# Side-chain choices in a minibinder for an HD/PDEase domain

The target was an HD/PDEase domain-containing protein.

Target sequence: MGKSVFNPEKMYTYIKGFATALHMEQTLKALSYAREKHQGQFRKSGDPYIVHPLTMACDALSMGIKDDNTIATILLHDVCEDCGVLPEELPVNEDVRRGVQLMTFIVMEGETKEMAKKRYYNMLIQSKEAVITKLIDRCHNVSSMAGTFSVEKLKSYIAETRTYILPLLRKAKDCYPEESDRLFTLKYHITSVVDAIDLTMQAYERKD

Starting minibinder sequence: NRREEARELLREVIAEFPDDDNEEWFLSFLSSIPPGVEFTDEDLTALFAEFFGVEEDEVTPEILAKFRRFIDLYQELQ

Folding the sequences together gives this model.
Amino acid sequence: MGKSVFNPEKMYTYIKGFATALHMEQTLKALSYAREKHQGQFRKSGDPYIVHPLTMACDALSMGIKDDNTIATILLHDVCEDCGVLPEELPVNEDVRRGVQLMTFIVMEGETKEMAKKRYYNMLIQSKEAVITKLIDRCHNVSSMAGTFSVEKLKSYIAETRTYILPLLRKAKDCYPEESDRLFTLKYHITSVVDAIDLTMQAYERKD
Amino acid sequence: NRREEARELLREVIAEFPDDDNEEWFLSFLSSIPPGVEFTDEDLTALFAEFFGVEEDEVTPEILAKFRRFIDLYQELQ
């Protein structure tokens, strides 16, 4: 994959080619559905929104994740939250629907936002698809945050990552040991980026 | 030279569908597929159509036969 500019058409073609070659039926269904549902949506950067799930799926494939349900969950993970679609409406199997449901943040009646956040992160472990998707999503978000977040938001996001994502990584290693190599790669990437940004911010504060 | 012969065969197959980036992108894709994957005629039709921007019914038996010959040669040289 290109490193400086990701072309959404090329990423789409690559994922479709891979899914065709390995007969990944859930991925094929998810891929076309995600492009349709995110059509006309844009990130603040101006990029088409579809770039985000496509980039995550390409990254997952490059790490050797070949599980059909996991790639499909990655492709669909924001569709319910961003497009007003219910998990039951997704044209995929129940495991993918459950993974997307768990990825969708909802504040239930009687919950504060903090209560909902704790429940959300505690529930992710119930689905391998959801856990892997959340970890890749966090990896991509921390990797891009230095260019887009204020210092205060950087500190808050780093704290959230350490509070919720690092324990989730440990729990995932216990629950899904077959994913150990990929979990190590994700942990290393997330902690390396977070620590480098944190140390850089500290260095600039000392110079002041 | 054998690698250049494989590339020349691919260019011959896609000559009617000129798009400079598609050749290199397809080769990158093909190199990422696990070894031992076998492709049906349906798979190859879908792959050719997707990577080279044509409809599946435009993938004639002649195109498919040449494409399969390329795939076999490329996989042998890997």

All structures and binding outcomes here were computed predictions, and none was checked by experiment.

## 1. Candidate E50I

Carrying E50I, the binder was predicted to attach less firmly than the baseline, meaning the best design so far, here the starting one. In the binder's third helix, E50 had lain against target T13 and K16, forming a hydrogen bond with the threonine and a salt bridge with the lysine. Isoleucine could form neither, and rested against target K16 and T20 instead.

Other contacts shifted too, including the loss of hydrogen bonds from binder W25 to the target K10 backbone and from binder D43 to target H23. The setback therefore could not be assigned to the missing carboxylate alone. E50 was retained.

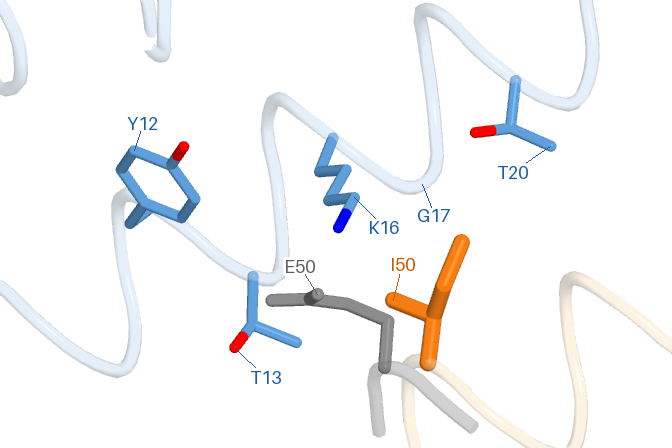
E50I near target T13, K16 and T20, with the old side chain in gray, the new one in orange and target residues in blue. Throughout, dashed lines are the polar contacts of just the one model drawn; a bond that most other predictions lack is treated as absent in the text.

## 2. Candidate S32L

Next to the baseline, the S32L variant bound far worse in the prediction. S32, in the binder's second helix, had touched target Y14 and formed a hydrogen bond with it. Leucine touched both Y14 and target F18 but had no hydroxyl to keep that bond. The added nonpolar surface seemed a poor trade for a small polar side chain, and the mutation was discarded.

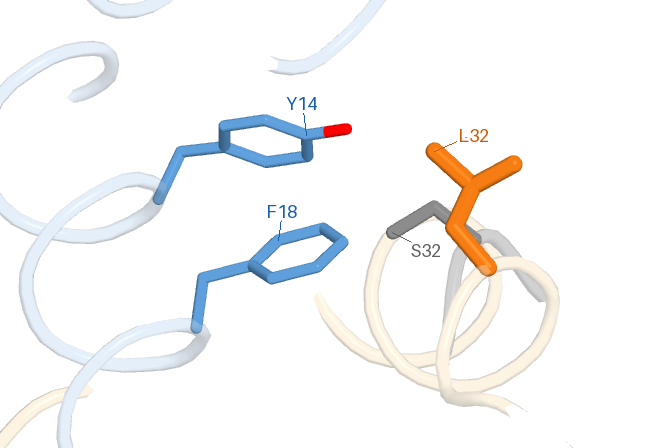
S32L beside target Y14 and F18.

## 3. Candidate I33Y

Per the model, binding after I33Y moved upward relative to the baseline. From a binder loop, I33 had reached only target F18, whereas tyrosine extended across F18, A21 and L22. A broad aromatic ring probably covered this hydrophobic patch more fully than the shorter, branched isoleucine.

Elsewhere, binder N22 gained a hydrogen bond to target K10, while those from binder W25 to the K10 backbone and from binder D43 to target H23 disappeared. The same shifts had accompanied E50I, so they were unlikely to explain the gain. The I33Y design became the baseline.

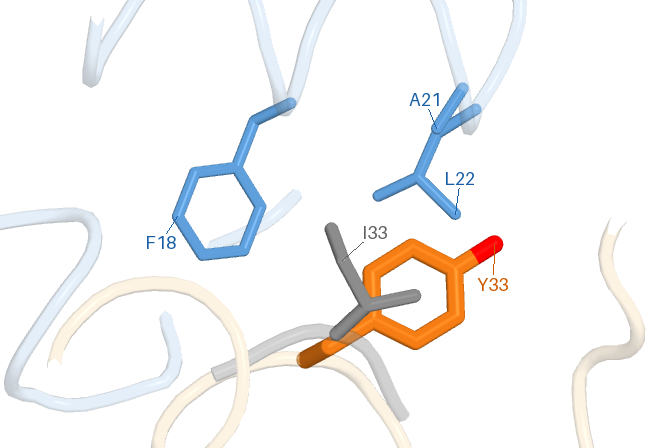
I33Y alongside target F18, A21 and L22.

## 4. Candidate E50A

The E50A variant was predicted to engage the target far less strongly than the baseline did. The model could not place it reliably, so its new contacts were unknown. Alanine lacked both the charge that paired with target K16 and the reach to hydrogen-bond with target T13, and presumably offered little in exchange. The mutation was dropped.

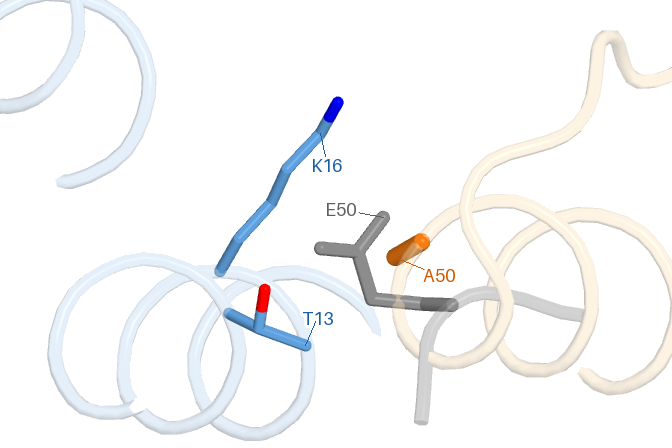
E50A opposite target T13 and K16.

## 5. Candidate S32L

In this binder, which now carried Y33, S32L sharply reduced predicted binding. Serine had been hydrogen-bonded to target Y14 and in contact with target F18. Leucine kept the F18 contact and reached target S62, but lost the bond.

Binder S28 picked up a hydrogen bond to Y14, without rescuing the candidate. This suggested that leucine's bulk mattered as well as the missing hydroxyl. S32 stayed.

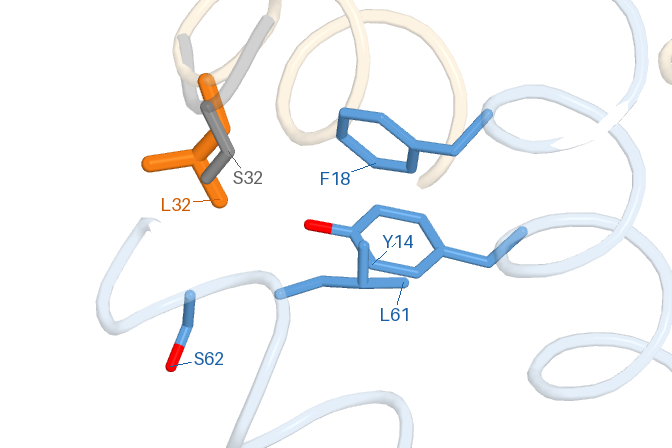
S32L among target Y14, F18, L61 and S62.

## 6. Candidate L47Q

The binder bearing L47Q was expected to stick far worse than the baseline, and no dependable bound arrangement emerged. L47, in the binder's third helix, had sat against target G17. Because glycine has no side chain, it leaves a shallow surface that a neighboring hydrophobic group can cover. Glutamine would likely have put a polar amide there without good partners. Leucine was kept.

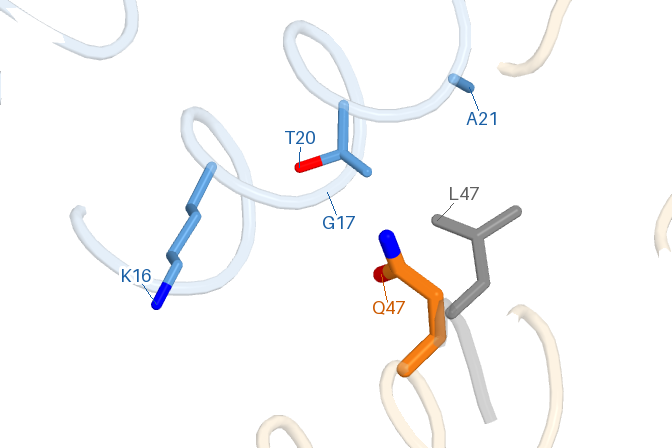
L47Q facing target K16, G17, T20 and A21.

## 7. Candidate F51L

With F51L, the binder was modelled as attaching far less firmly than the baseline. F51, a turn further along the same helix, had pressed against target T13 and Y14. The variant's position on the target was too uncertain to read contacts from. Leucine preserved hydrophobicity, so the loss of the ring's size and flat face was a plausible cause. The baseline was unchanged.

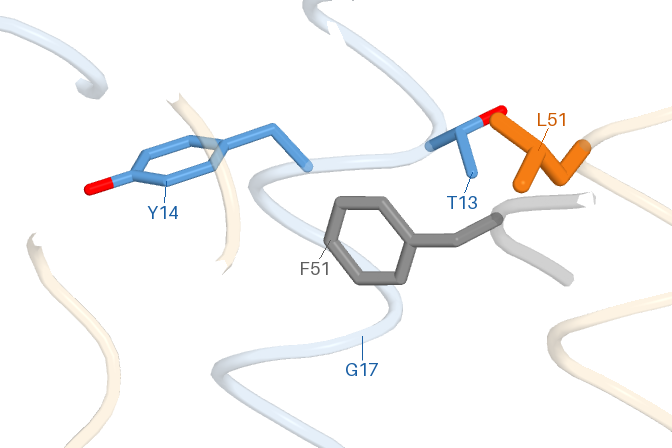
F51L next to target T13, Y14 and G17.

## 8. Candidate E50Q

Compared with the baseline, the E50Q variant bound far worse by prediction and could not be docked with confidence. Glutamine has nearly the shape of glutamate and can still form hydrogen bonds, but it cannot form a salt bridge with target K16. The result suggested that a polar side chain at this position needed the negative charge. The mutation was not adopted.

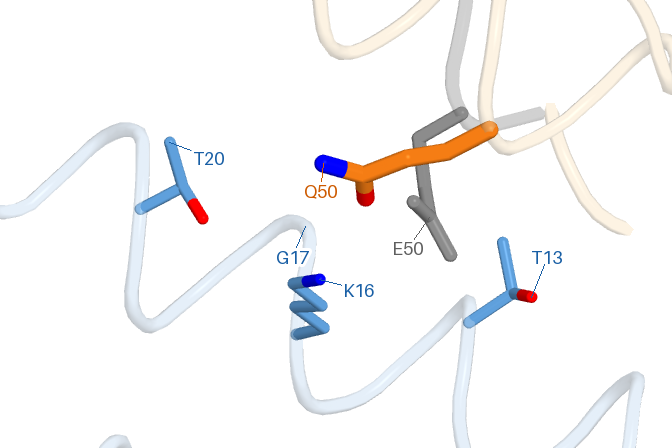
E50Q near target T13, K16, G17 and T20.

## 9. Candidate F51M

Computed binding after F51M moved steeply downward from the baseline, again without a trustworthy complex. Methionine is hydrophobic and flexible, but it apparently could not reproduce the fit of phenylalanine against target T13 and Y14. Together with F51L, this pointed to a preference for a rigid aromatic ring. F51 remained.

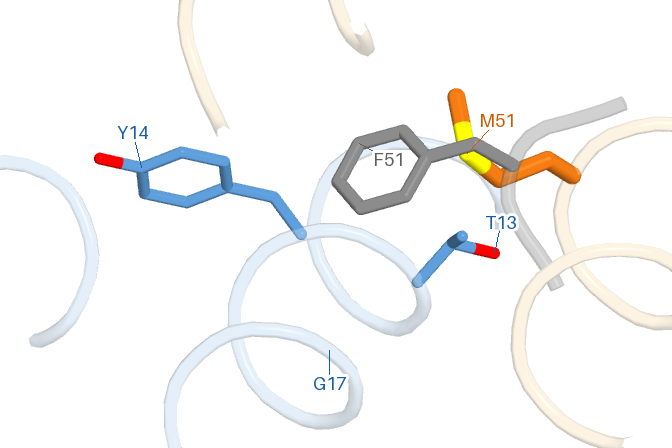
F51M beside target T13, Y14 and G17.

## 10. Candidate D43W

The D43W variant engaged the target much less strongly than the baseline in the model, which left its placement unresolved. D43, in the binder's third helix, had only grazed target T20, A21 and H23, so lost contacts hardly explained the drop. The large indole may have crowded this edge of the interface or disturbed the binder's own helix. A lightly engaged position was not necessarily free space, and aspartate was retained.

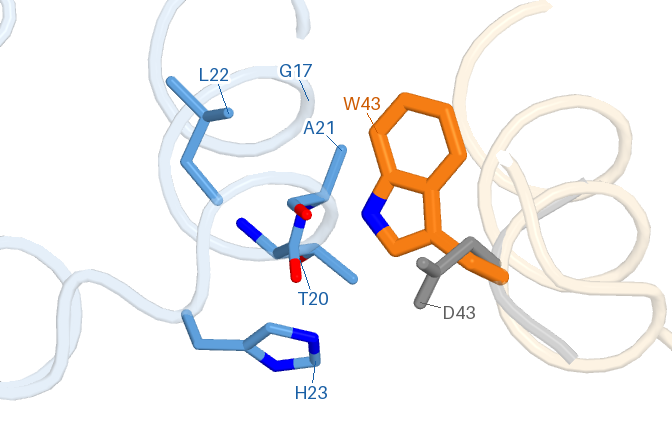
D43W, with the variant laid onto the earlier design's pose, near target T20, A21 and H23.

## 11. Candidate E50F

In this binder, E50F greatly reduced predicted binding, and no credible bound structure was obtained. Phenylalanine could supply neither the hydrogen bond to target T13 nor the salt bridge to target K16. Its rigid ring may also have fitted poorly where the slender glutamate had lain. The mutation was set aside.

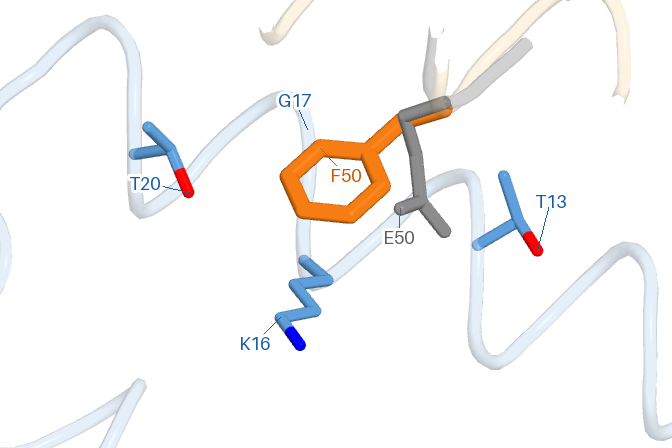
E50F opposite target T13, K16, G17 and T20.

## 12. Candidate W25L

The binder bearing W25L was predicted to stick better than the baseline. In the binder's second helix, W25 had contacted target K10, M11 and Y14. Leucine kept K10 and Y14 and exchanged M11 for T13.

The third helix also settled differently. Binder D43 regained its hydrogen bond to target H23, binder L47 reached target A21, and binder F51 traded target Y14 for G17. A compact hydrophobic side chain at position 25 may thus have let the whole face seat better. The I33Y/W25L design became the baseline.

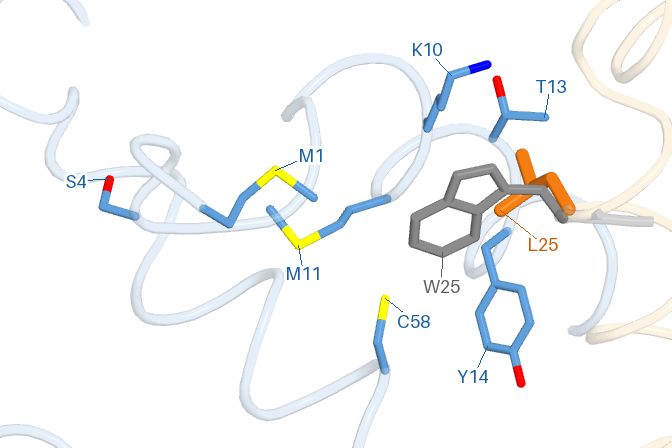
W25L among target K10, M11, T13 and Y14.

## 13. Candidate E50I

Carrying E50I, the new baseline was expected to attach with about equal firmness. As before, isoleucine gave up the hydrogen bond to target T13 and the salt bridge to target K16, and leaned on K16 and T20. This time the rest of the interface held steady.

The salt bridge was therefore not indispensable in the model. Isoleucine's fit near T20 may have compensated in a way that alanine, glutamine and phenylalanine did not, although those were tried before L25 was present. With no gain, E50 was kept.

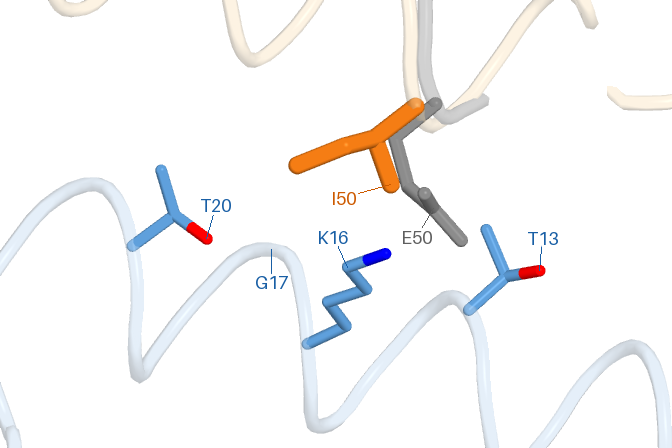
E50I beside target T13, K16, G17 and T20.

## 14. Candidate E58Q

Next to the baseline, the E58Q variant bound about equally well in the calculation. Binder position 58 lay in a loop, where neither side chain made lasting contact with the target. The same removal of charge that had been costly at position 50 made little difference here, probably because it broke no interaction with the target. It was not carried forward.

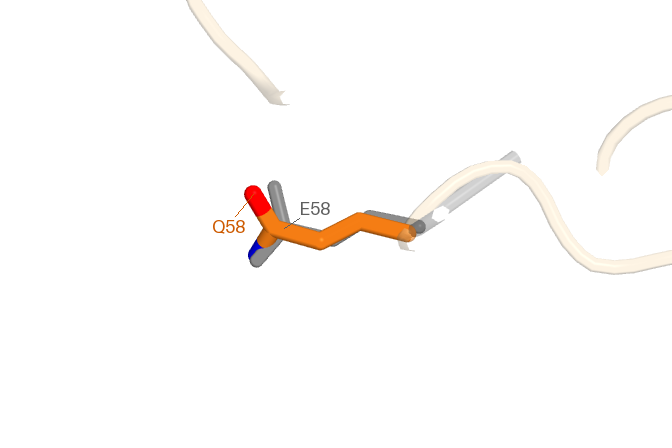
E58Q, with no target residue close enough to be drawn.

## 15. Candidate L77I

Per the model, binding after L77I moved neither clearly up nor down. This residue lay in the binder's fourth helix, and neither leucine nor isoleucine engaged the target consistently. Exchanging these similar side chains presumably left the binding face intact. L77 stayed.

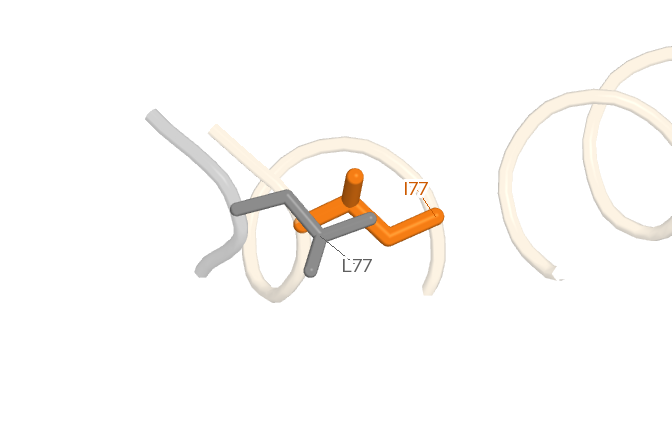
L77I, with no target residue near enough to appear.

## 16. Candidate N1S

The N1S variant was predicted to engage the target about as strongly as the baseline did. At the binder's N-terminus, one small polar residue replaced another, and neither had a persistent partner on the target. The baseline stood.

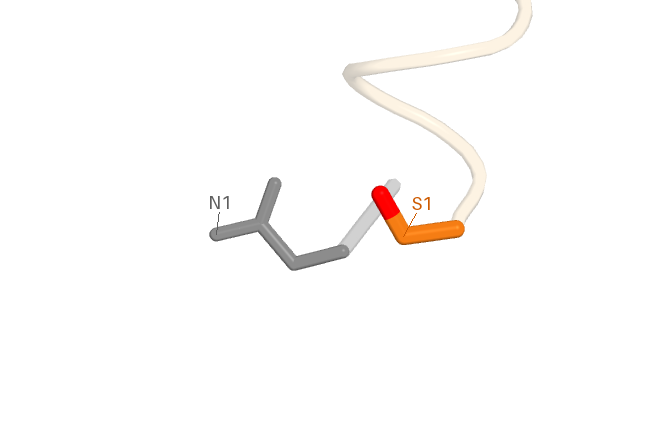
N1S, with no target residue within drawing range.

## 17. Candidate L25Y

In this binder, L25Y cut predicted binding severely, and the model found no convincing placement. L25 had nestled against target K10, T13 and Y14. Size alone could not explain the result, since the larger tryptophan had supported a bound structure. Tyrosine's shape, or a hydroxyl left without a partner, may have been responsible. Leucine was retained.

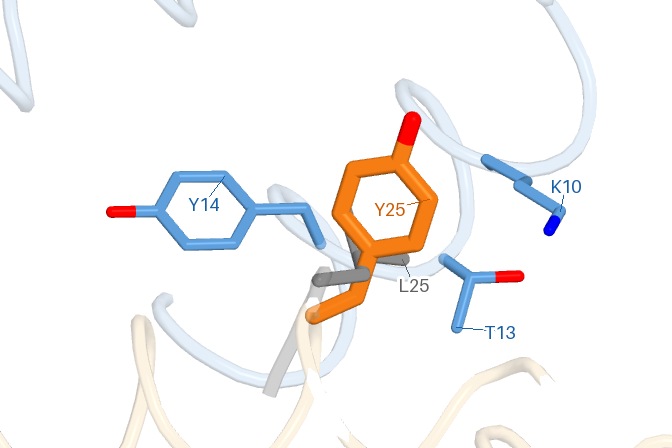
L25Y near target K10, T13 and Y14.

## What this target wanted from a binder

The best design overall was I33Y/W25L, which had a confidently modelled interface and better predicted binding than the starting design.

Final sequence: NRREEARELLREVIAEFPDDDNEELFLSFLSSYPPGVEFTDEDLTALFAEFFGVEEDEVTPEILAKFRRFIDLYQELQ

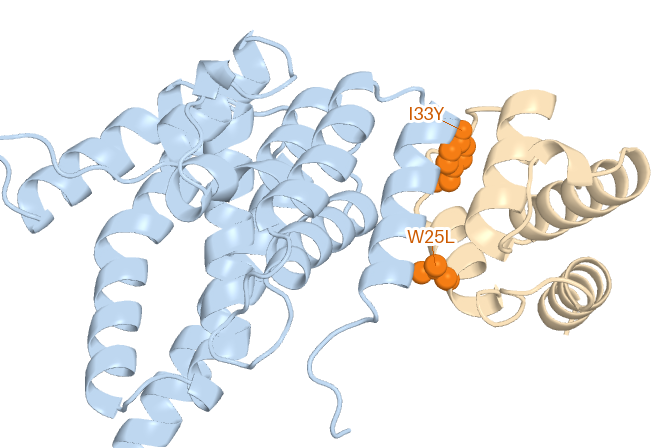
The whole final complex, with the target in pale blue, the binder in pale orange and the side chains changed by I33Y/W25L as orange spheres.

The predictions favored hydrophobic coverage of the target helix running from K10 to L22, with side-chain shape matched to each site. On the binder, that meant a compact leucine at 25 against target K10, T13 and Y14, and a broad tyrosine at 33 over target F18, A21 and L22. It also meant leucine at 47 over target G17 and A21, and phenylalanine at 51 against target T13 and G17. Binder F29, P34 and F39 added nonpolar contacts but were never varied.

Among the binder's polar positions, the predictions favored a small serine at 32, hydrogen-bonded to target Y14, and aspartate at 43, bonded to target H23. Glutamate at 50 paired with target T13 and K16, and isoleucine matched it only once Y33 and L25 were present. Binder D21 and N22 also made polar contacts with target K10, though their importance went untested.

The modelled outcomes argued against bulk at binder positions 32 and 43, a polar amide at 47, and leucine or methionine at 51. They also disfavored alanine, glutamine or phenylalanine at 50 and tyrosine at 25. Conservative mutations away from the interface brought no predicted benefit.